The target is a WG repeat-containing protein from Flavobacterium alkalisoli, possibly a single domain of it, and the binder is a nanobody. All structures and binding outcomes here are predictions from computer models, not measurements.

Target sequence: MRNIFITTLVILSSAVGAQEKSNNKPENWIKVEKDGFTGYIDEFGQEIVPAIYDDITDFGIYCPDTAVVEKDGFIGLISLIDGNQVCKPQYESMNTSDKNPNGWIMVEKDGFYGFIDCNGQEVVKPIYSNIEIATENGTEQ

Starting nanobody, numbered sequentially rather than by an antibody scheme: EVQLVESGGGLVQTGDSLRLSCAASGSISNIYAMAWFRQAPGKQRELVARVYRHRPDTYADFAKVRFTISRDTAKQTVYLQMSSLRPEDTAVYYCAVDTLVNQYWGQGTQVTVSS

The predicted pose of the binder on its target:
């Protein structure tokens, strides 16, 4: 059963939370390619991210220490701290927007939309055919 | 800001064919997938078809036989070939372009199929 809901929400992230971090992949990681797949090794040659991904895109601006990955045509997240999957490749789209509440990432699965947080938790299950975020001149502290 | 521009909609009769096109007005890096959705009056928006760079295309059940999605990657353009149109195909058709981190939407093109 599918529902459409409209949220009028202006989310203010913590102003004191914006500070310089080393939240991209460690500088020592070396991107490698094997059979057309992408991974990372460390400066000592140890495999950190296995070369199994069709694409890896740094997500640090949106989610600290995180990268978006594509595998077998699906989208997931990995940690840039240890290379482990934060969420498995299972989504057909991800969309970040300053209109999204709480800094959530809109995800699509089987043509339905929901939200995940930066830890990969489905804070809104992807069961909605459309999510409309109505933005007003409203600010909350 | 990148805009997606749909074209090819219109009024047609049952049994006709239409070809929808959607092109990006600016450059989009690393396009992952391109899709068509539709929304009939009083109904929820639904996926029609999606073409991916690294997996087989997907189609809704109602589209599998009569519709074909295709793309021209160099032109950042997605197409929907619709054949054997029926009145129940009447809807606003929207294109979408996905990167790994963003989804861009067009404003939609009306397709009306008369009996």
């Amino acid at each position: 059963m599918r529902n459409i809901f409209i949220t009028t929400l202006v989310i203010l992230s913590s102003a004191v939370g914006a500070q310089e971090k080393s939240n991209n992949k460690p500088e020592n990681w070396i991107k490698v390619e094997k059979d057309g797949f992408t991974g990372y090794i460390d400066e000592f040659g140890q495999e950190i991210v296995p070369a199994i991904y069709d694409d890896i895109t740094d997500f640090g601006i949106y989610c600290p220490d995180t990268a978006v990955v594509e595998k077998d045509g699906f989208i997931g997240l990995i940690s840039l701290i240890d290379g482990n999957q934060v969420c498995k490749p299972q989504y057909e789209s991800m969309n970040t927007s300053d209109k999204n509440p709480n800094g959530w990432i809109m995800v699509e699965k089987d043509g339905f939309y929901g939200f995940i947080d930066c830890n990969g938790q489905e804070v809104v299950k992807p069961i909605y055919s459309n999510i409309e975020i109505a933005t007003e001149n409203g600010t909350e502290q | 800001e990148v805009q997606l521009v749909e074209s090819g909609g219109g009024l047609v009769q049952t049994g006709d064919s239409l070809r929808l096109s959607c092109a990006a007005s600016g450059s989009i890096s690393n396009i992952y997938a391109m899709a068509w959705f539709r929304q009939a009056p009083g109904k929820q928006r639904e996926l029609v078809a999606r073409v991916y760079r690294h997996r087989p295309d997907t189609y809704a059940d109602f589209a599998k036989v009569r519709f074909t999605i295709s793309r021209d990657t160099a032109k950042q353009t997605v197409y929907l070939q619709m054949s054997s149109l029926r009145p129940e195909d009447t809807a606003v058709y929207y294109c979408a372009v996905d990167t790994l981190v963003n989804q861009y939407w067009g404003q939609g093109t009306q397709v009306t199929v008369s009996s």

The nanobody sits on an acidic surface formed mostly by strands. Its CDR1 and CDR2 gather around the target's Glu70, while CDR3 covers the target's Val68 and Ile75 and hydrogen-bonds to the stretch from Met94 to Thr96. Each design changes binder residues in the baseline, the best design so far.

Problem 1. Val101 in CDR3 packs against the target's Phe59 and Val68 and shares a backbone hydrogen bond with Thr96. Is V101H predicted to weaken the interaction?

Solution. Yes, severely, and no reliable pose emerges. A bulky, polar imidazole probably fits poorly in a spot that holds a small branched side chain.

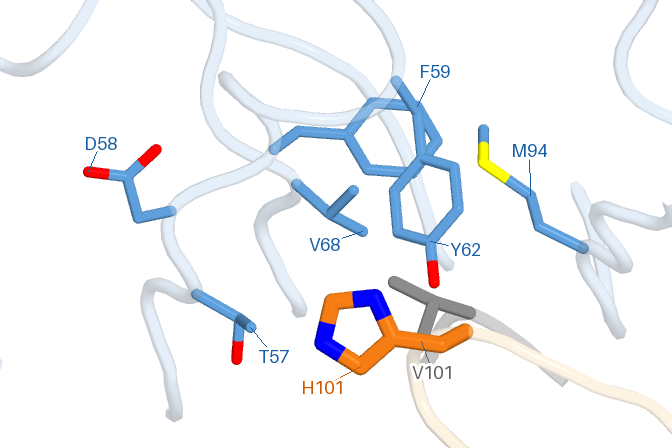
V101H near the target's Phe59, Val68 and Met94, with the old side chain gray, the new one orange and target residues blue. These views use one predicted model apiece and draw its polar contacts as dashes; a bond that most other predictions lack is treated as absent in the text.

Problem 2. Arg50 in CDR2 forms a salt bridge with the target's Glu108, and Leu100 in CDR3 rests on the target's Asp55, Val68, Glu70 and Ile75. Is the design with R50G and L100K predicted to be the better binder?

Solution. No, it is predicted to be far worse, and its placement is uncertain. Glycine cannot form the salt bridge, and lysine brings a charge to partly hydrophobic surroundings. Either could be responsible.

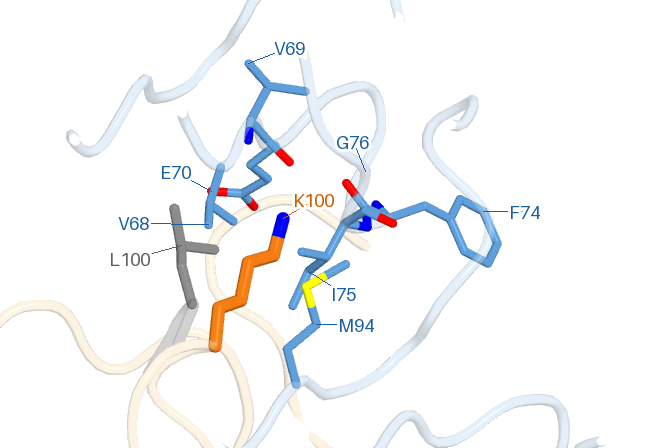
L100K among the target's Val68, Glu70 and Ile75.

Problem 3. Tyr32 in CDR1 lies against the target's Glu70, Gly73, Ile75 and Glu92 and hydrogen-bonds to the Gly73 backbone. Describe the change in predicted affinity when Y32D is combined with L100T, which replaces the leucine covering the target's Val68 and Ile75.

Solution. Predicted affinity falls steeply, with no dependable model of the complex. Aspartate may be repelled by the glutamates, and both changes remove packing surface.

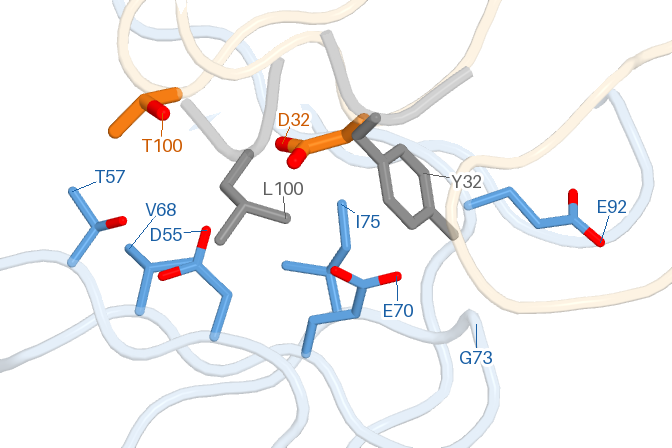
Y32D and L100T with the target's Val68, Glu70, Ile75 and Glu92.

Problem 4. His54 in CDR2 touches the target's Asp54 and Glu70 and hydrogen-bonds to the latter. Explain briefly how H54L changes predicted binding.

Solution. It badly erodes predicted binding, leaving the pose unresolved. Leucine cannot offer a side-chain hydrogen bond and is probably a poor neighbor for carboxylates.

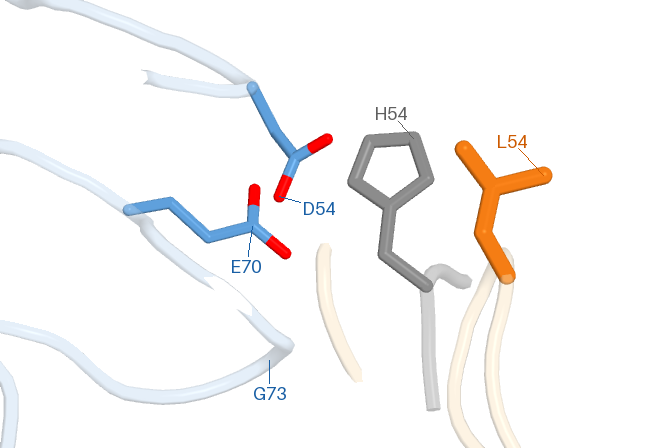
H54L beside the target's Asp54 and Glu70.

Problem 5. Val101 contacts the target's Phe59, Val68 and Thr96, while its neighbor Asn102 pairs backbone to backbone with the target's Met94. Do V101T and N102Q together weaken or strengthen the predicted association?

Solution. They strengthen it in the model, and this design becomes the baseline. Thr101, similar in shape to valine, keeps the old contacts and gains a hydrogen bond from its backbone to Thr96. Gln102 keeps the Met94 pairing and reaches both the backbone and side chain of Thr96. This added bonding plausibly explains the gain, though neither change can be credited alone.

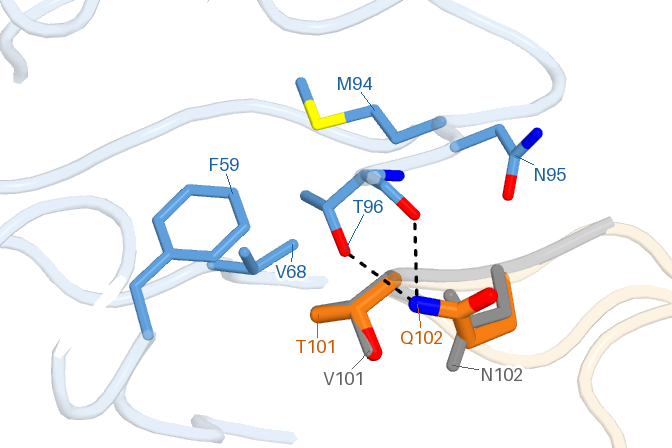
V101T and N102Q with the target's Phe59, Val68, Met94 and Thr96.

Problem 6. His54 hydrogen-bonds to the target's Glu70. Gln103 in CDR3 packs on the target's Asn95, bonds to it through the backbone and now also hydrogen-bonds to Tyr113. True or false: with H54Y and Q103N, the nanobody is predicted to bind less well than the baseline.

Solution. True, it is predicted to bind much less well, and no trustworthy pose is found. Tyrosine may be too large to reproduce histidine's bond, and the shorter asparagine may fall short of Tyr113.

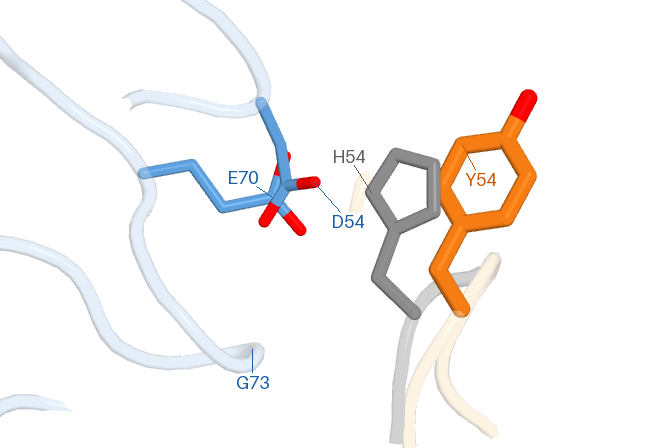
H54Y next to the target's Asp54, Glu70 and Gly73.

Problem 7. Asp98 in CDR3 only grazes the target's Ser93, whereas Leu100 packs against the target's Val68, Ile75 and nearby acids. Are D98E and L100N predicted to weaken the interaction?

Solution. Yes, greatly, and the model cannot settle on a pose. Asparagine gives up hydrophobic packing, while glutamate may push a negative charge closer to the acidic target. Their effects cannot be separated.

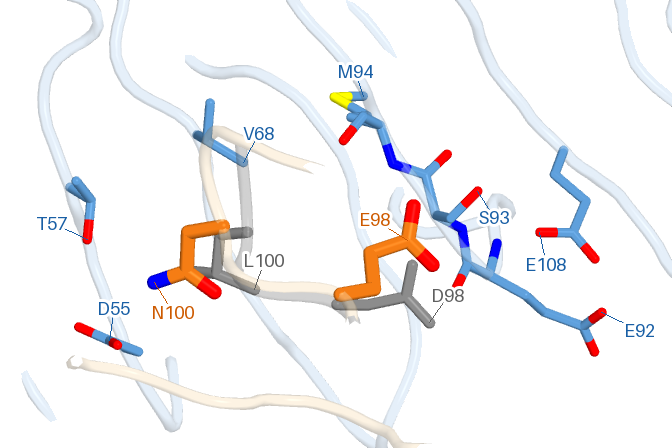
L100N and D98E with the target's Asp55, Val68, Glu92 and Ser93.

Problem 8. Gln103 contacts the target's Asn95 and Tyr113. Is the Q103R design predicted to be the better binder?

Solution. Yes, it is predicted to be better, and Q103R joins V101T and N102Q in the baseline. Arg103 gives up the Asn95 contacts but keeps a hydrogen bond to Tyr113 and forms a salt bridge with the target's Glu108. Elsewhere, framework Arg45 loses its hydrogen bond to the target's Asn130, and the binder's Arg50 and Arg55 lose salt bridges that the previous baseline made with Glu92. The long, positive side chain's pairing with Glu108 apparently outweighs these losses.

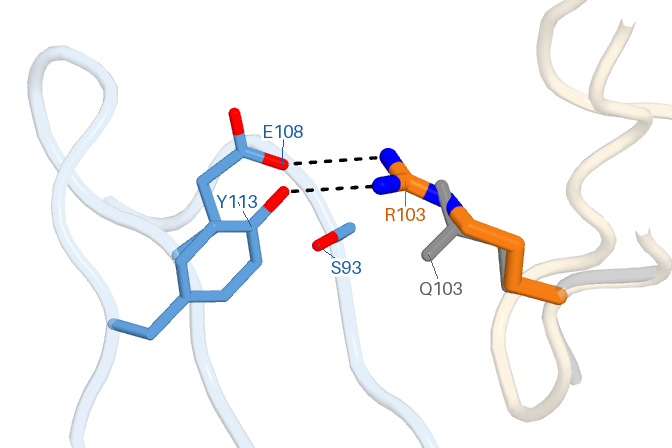
Q103R with the target's Ser93, Glu108 and Tyr113.

Problem 9. Asp98 lies at the edge of the target's Ser93, and Thr101 sits against the target's Phe59 and Val68 while bonding to Thr96. Describe the change in predicted affinity from D98N with T101Y.

Solution. Predicted affinity drops sharply, and no pose is convincing. As with histidine earlier, a ring at 101 probably crowds the site, although D98N may contribute.

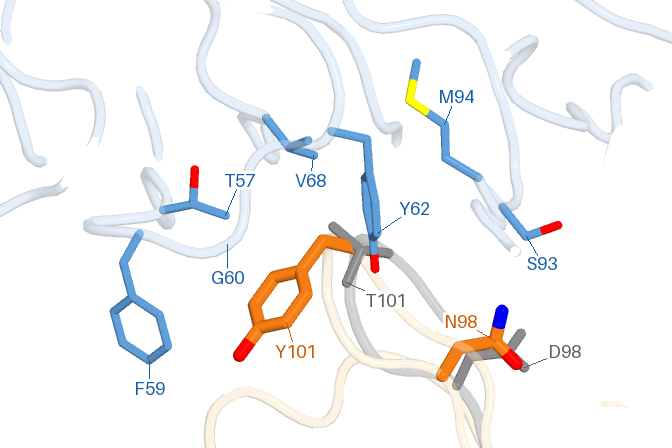
T101Y and D98N with the target's Phe59, Tyr62, Val68 and Ser93.

Problem 10. Tyr32 covers the target's Glu70, Gly73 and Ile75, and Thr101 contacts the target's Phe59, Val68 and Thr96. Explain briefly how Y32R with the reversion T101V changes predicted binding.

Solution. The pair erodes predicted binding heavily. Arg32 still packs on Glu70 and Ile75, forms a salt bridge with Glu70, and hydrogen-bonds to the backbones of Gly73 and Glu92. Val101 keeps all of threonine's contacts. However, packing on Gly73 disappears, as does the packing of the binder's His54 on Glu70. Arginine may disturb the fit there, but the contacts do not fully explain so large a loss.

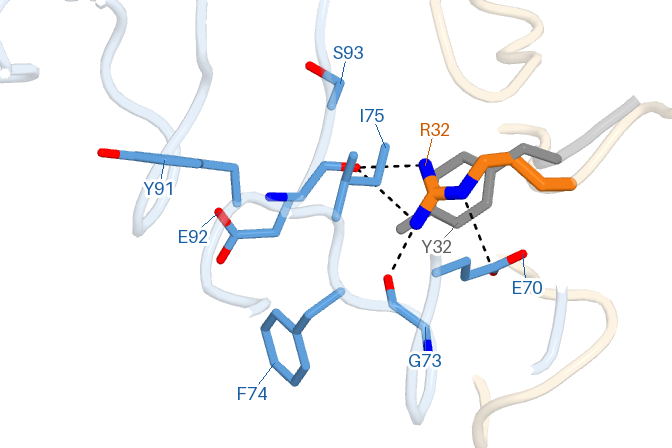
Y32R among the target's Glu70, Gly73, Ile75 and Glu92.

Problem 11. In CDR2, Arg50 forms a salt bridge with the target's Glu108, and Arg53 does so with the target's Asp55 and Glu70. Do R50F and R53Y weaken or strengthen the predicted association?

Solution. They weaken it drastically in the model, which yields no credible pose. Neutral rings cannot replace these charge pairs, though the cost of each change is unknown.

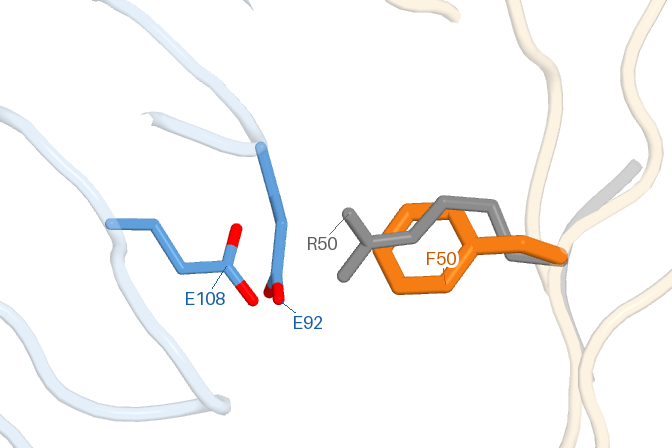
R50F near the target's Glu92 and Glu108.

Problem 12. Arg53 bridges the target's Asp55 and Glu70, and Thr101 nestles against the target's Phe59 and Val68. True or false: with R53H and T101I, the nanobody is predicted to bind less well than the baseline.

Solution. True, by a wide predicted margin, and its position is unclear. Histidine is shorter than arginine and mostly uncharged, so the salt bridges are probably lost. Isoleucine may also be too large at 101.

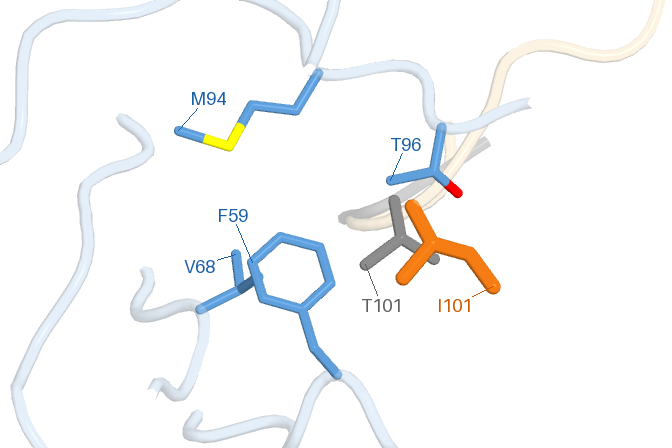
T101I with the target's Phe59, Val68, Met94 and Thr96.

Problem 13. Arg55 in CDR2 leans on the target's Gly73 and Phe74. Is R55K predicted to weaken the interaction?

Solution. No, the predicted interaction is essentially unaffected, and the baseline keeps arginine. Lysine packs on the same residues, suggesting that either long, positive side chain serves.

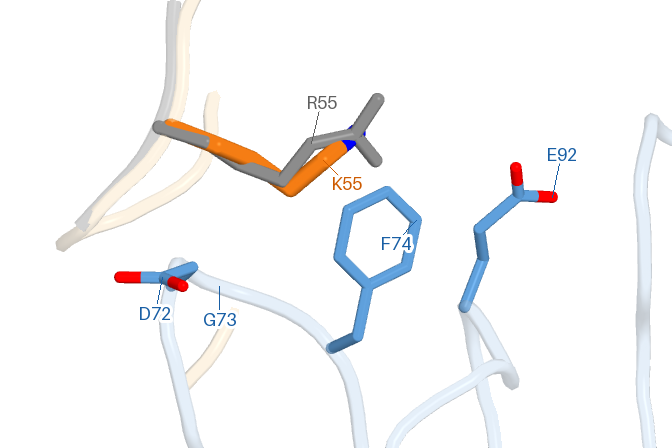
R55K beside the target's Asp72, Gly73 and Phe74.

Problem 14. Asp98 brushes the target's Ser93, and Leu100 spans the target's Asp55, Val68, Glu70 and Ile75. Is the design with D98E and L100V predicted to be the better binder?

Solution. No, it is predicted to be much worse and lacks a reliable pose. Valine is hydrophobic but may lack leucine's reach. Since D98E also accompanied L100N, it could account for both losses.

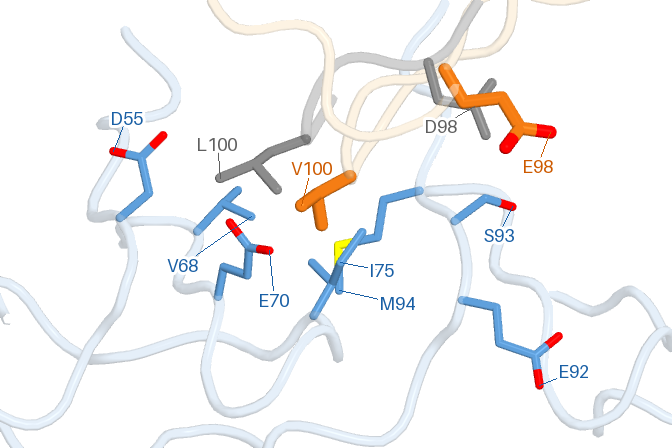
L100V and D98E with the target's Val68, Glu70, Ile75 and Ser93.

Problem 15. Tyr32 packs on the target's Glu70, Gly73 and Ile75 and hydrogen-bonds to the Gly73 backbone. Describe the change in predicted affinity from Y32I.

Solution. Predicted affinity falls a long way. Ile32 touches only Ile75, and a hydrogen bond regained between the binder's Gln102 and the target's Thr96 does not compensate. This single change suggests that tyrosine's broad ring and hydroxyl provide a fit that hydrophobicity alone cannot.

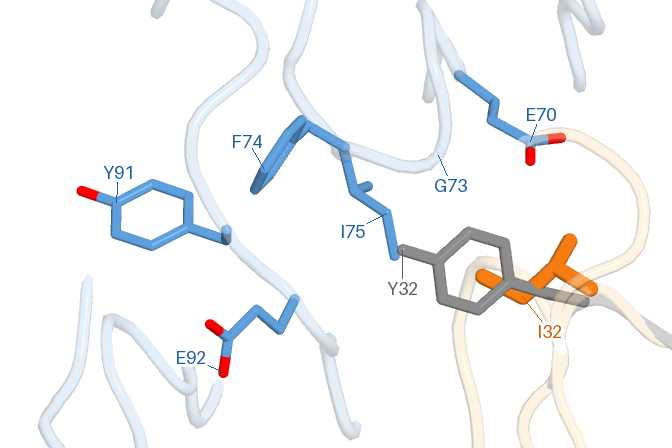
Y32I with the target's Glu70, Gly73 and Ile75.

The best design overall is that of Problem 8, carrying V101T, N102Q and Q103R. It is predicted to bind far better than the start, with a confidently modeled interface.

Final sequence: EVQLVESGGGLVQTGDSLRLSCAASGSISNIYAMAWFRQAPGKQRELVARVYRHRPDTYADFAKVRFTISRDTAKQTVYLQMSSLRPEDTAVYYCAVDTLTQRYWGQGTQVTVSS

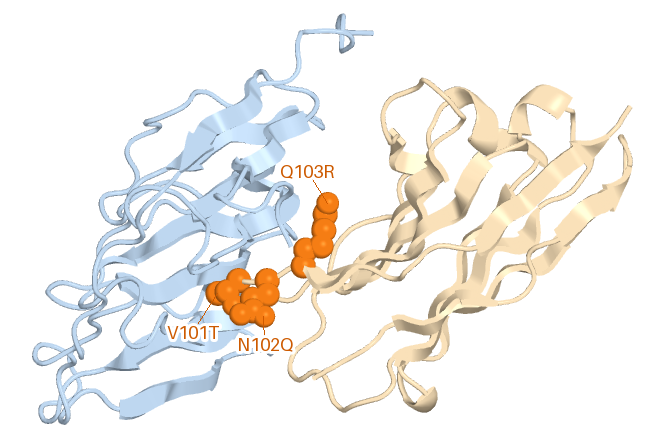
The final complex, with the target pale blue, the binder pale orange and side chains that differ from the start as orange spheres.

For this target, the predictions favor positive side chains that reach its acids: binder Arg53 at the target's Asp55 and Glu70, and binder Arg50 and Arg103 at Glu108. Single changes support keeping Tyr32 over the target's Gly73 and Ile75 and His54 bonded to Glu70, while binder position 55 accepts arginine or lysine. The models also favor Leu100 over the target's Val68 and Ile75, though it was only ever replaced alongside another change. Position 101 appears to need a small branched residue, threonine or valine, whose backbone pairs with the target's Thr96. Gln102 arrives with Thr101, but its own contribution is uncertain.

The predictions argue against rings at 101, purely hydrophobic replacements at 32 or 54, and removing CDR2's salt bridges. They also caution against adding charge indiscriminately, since the designs with lysine at 100 or arginine at 32 fare poorly even on this acidic surface.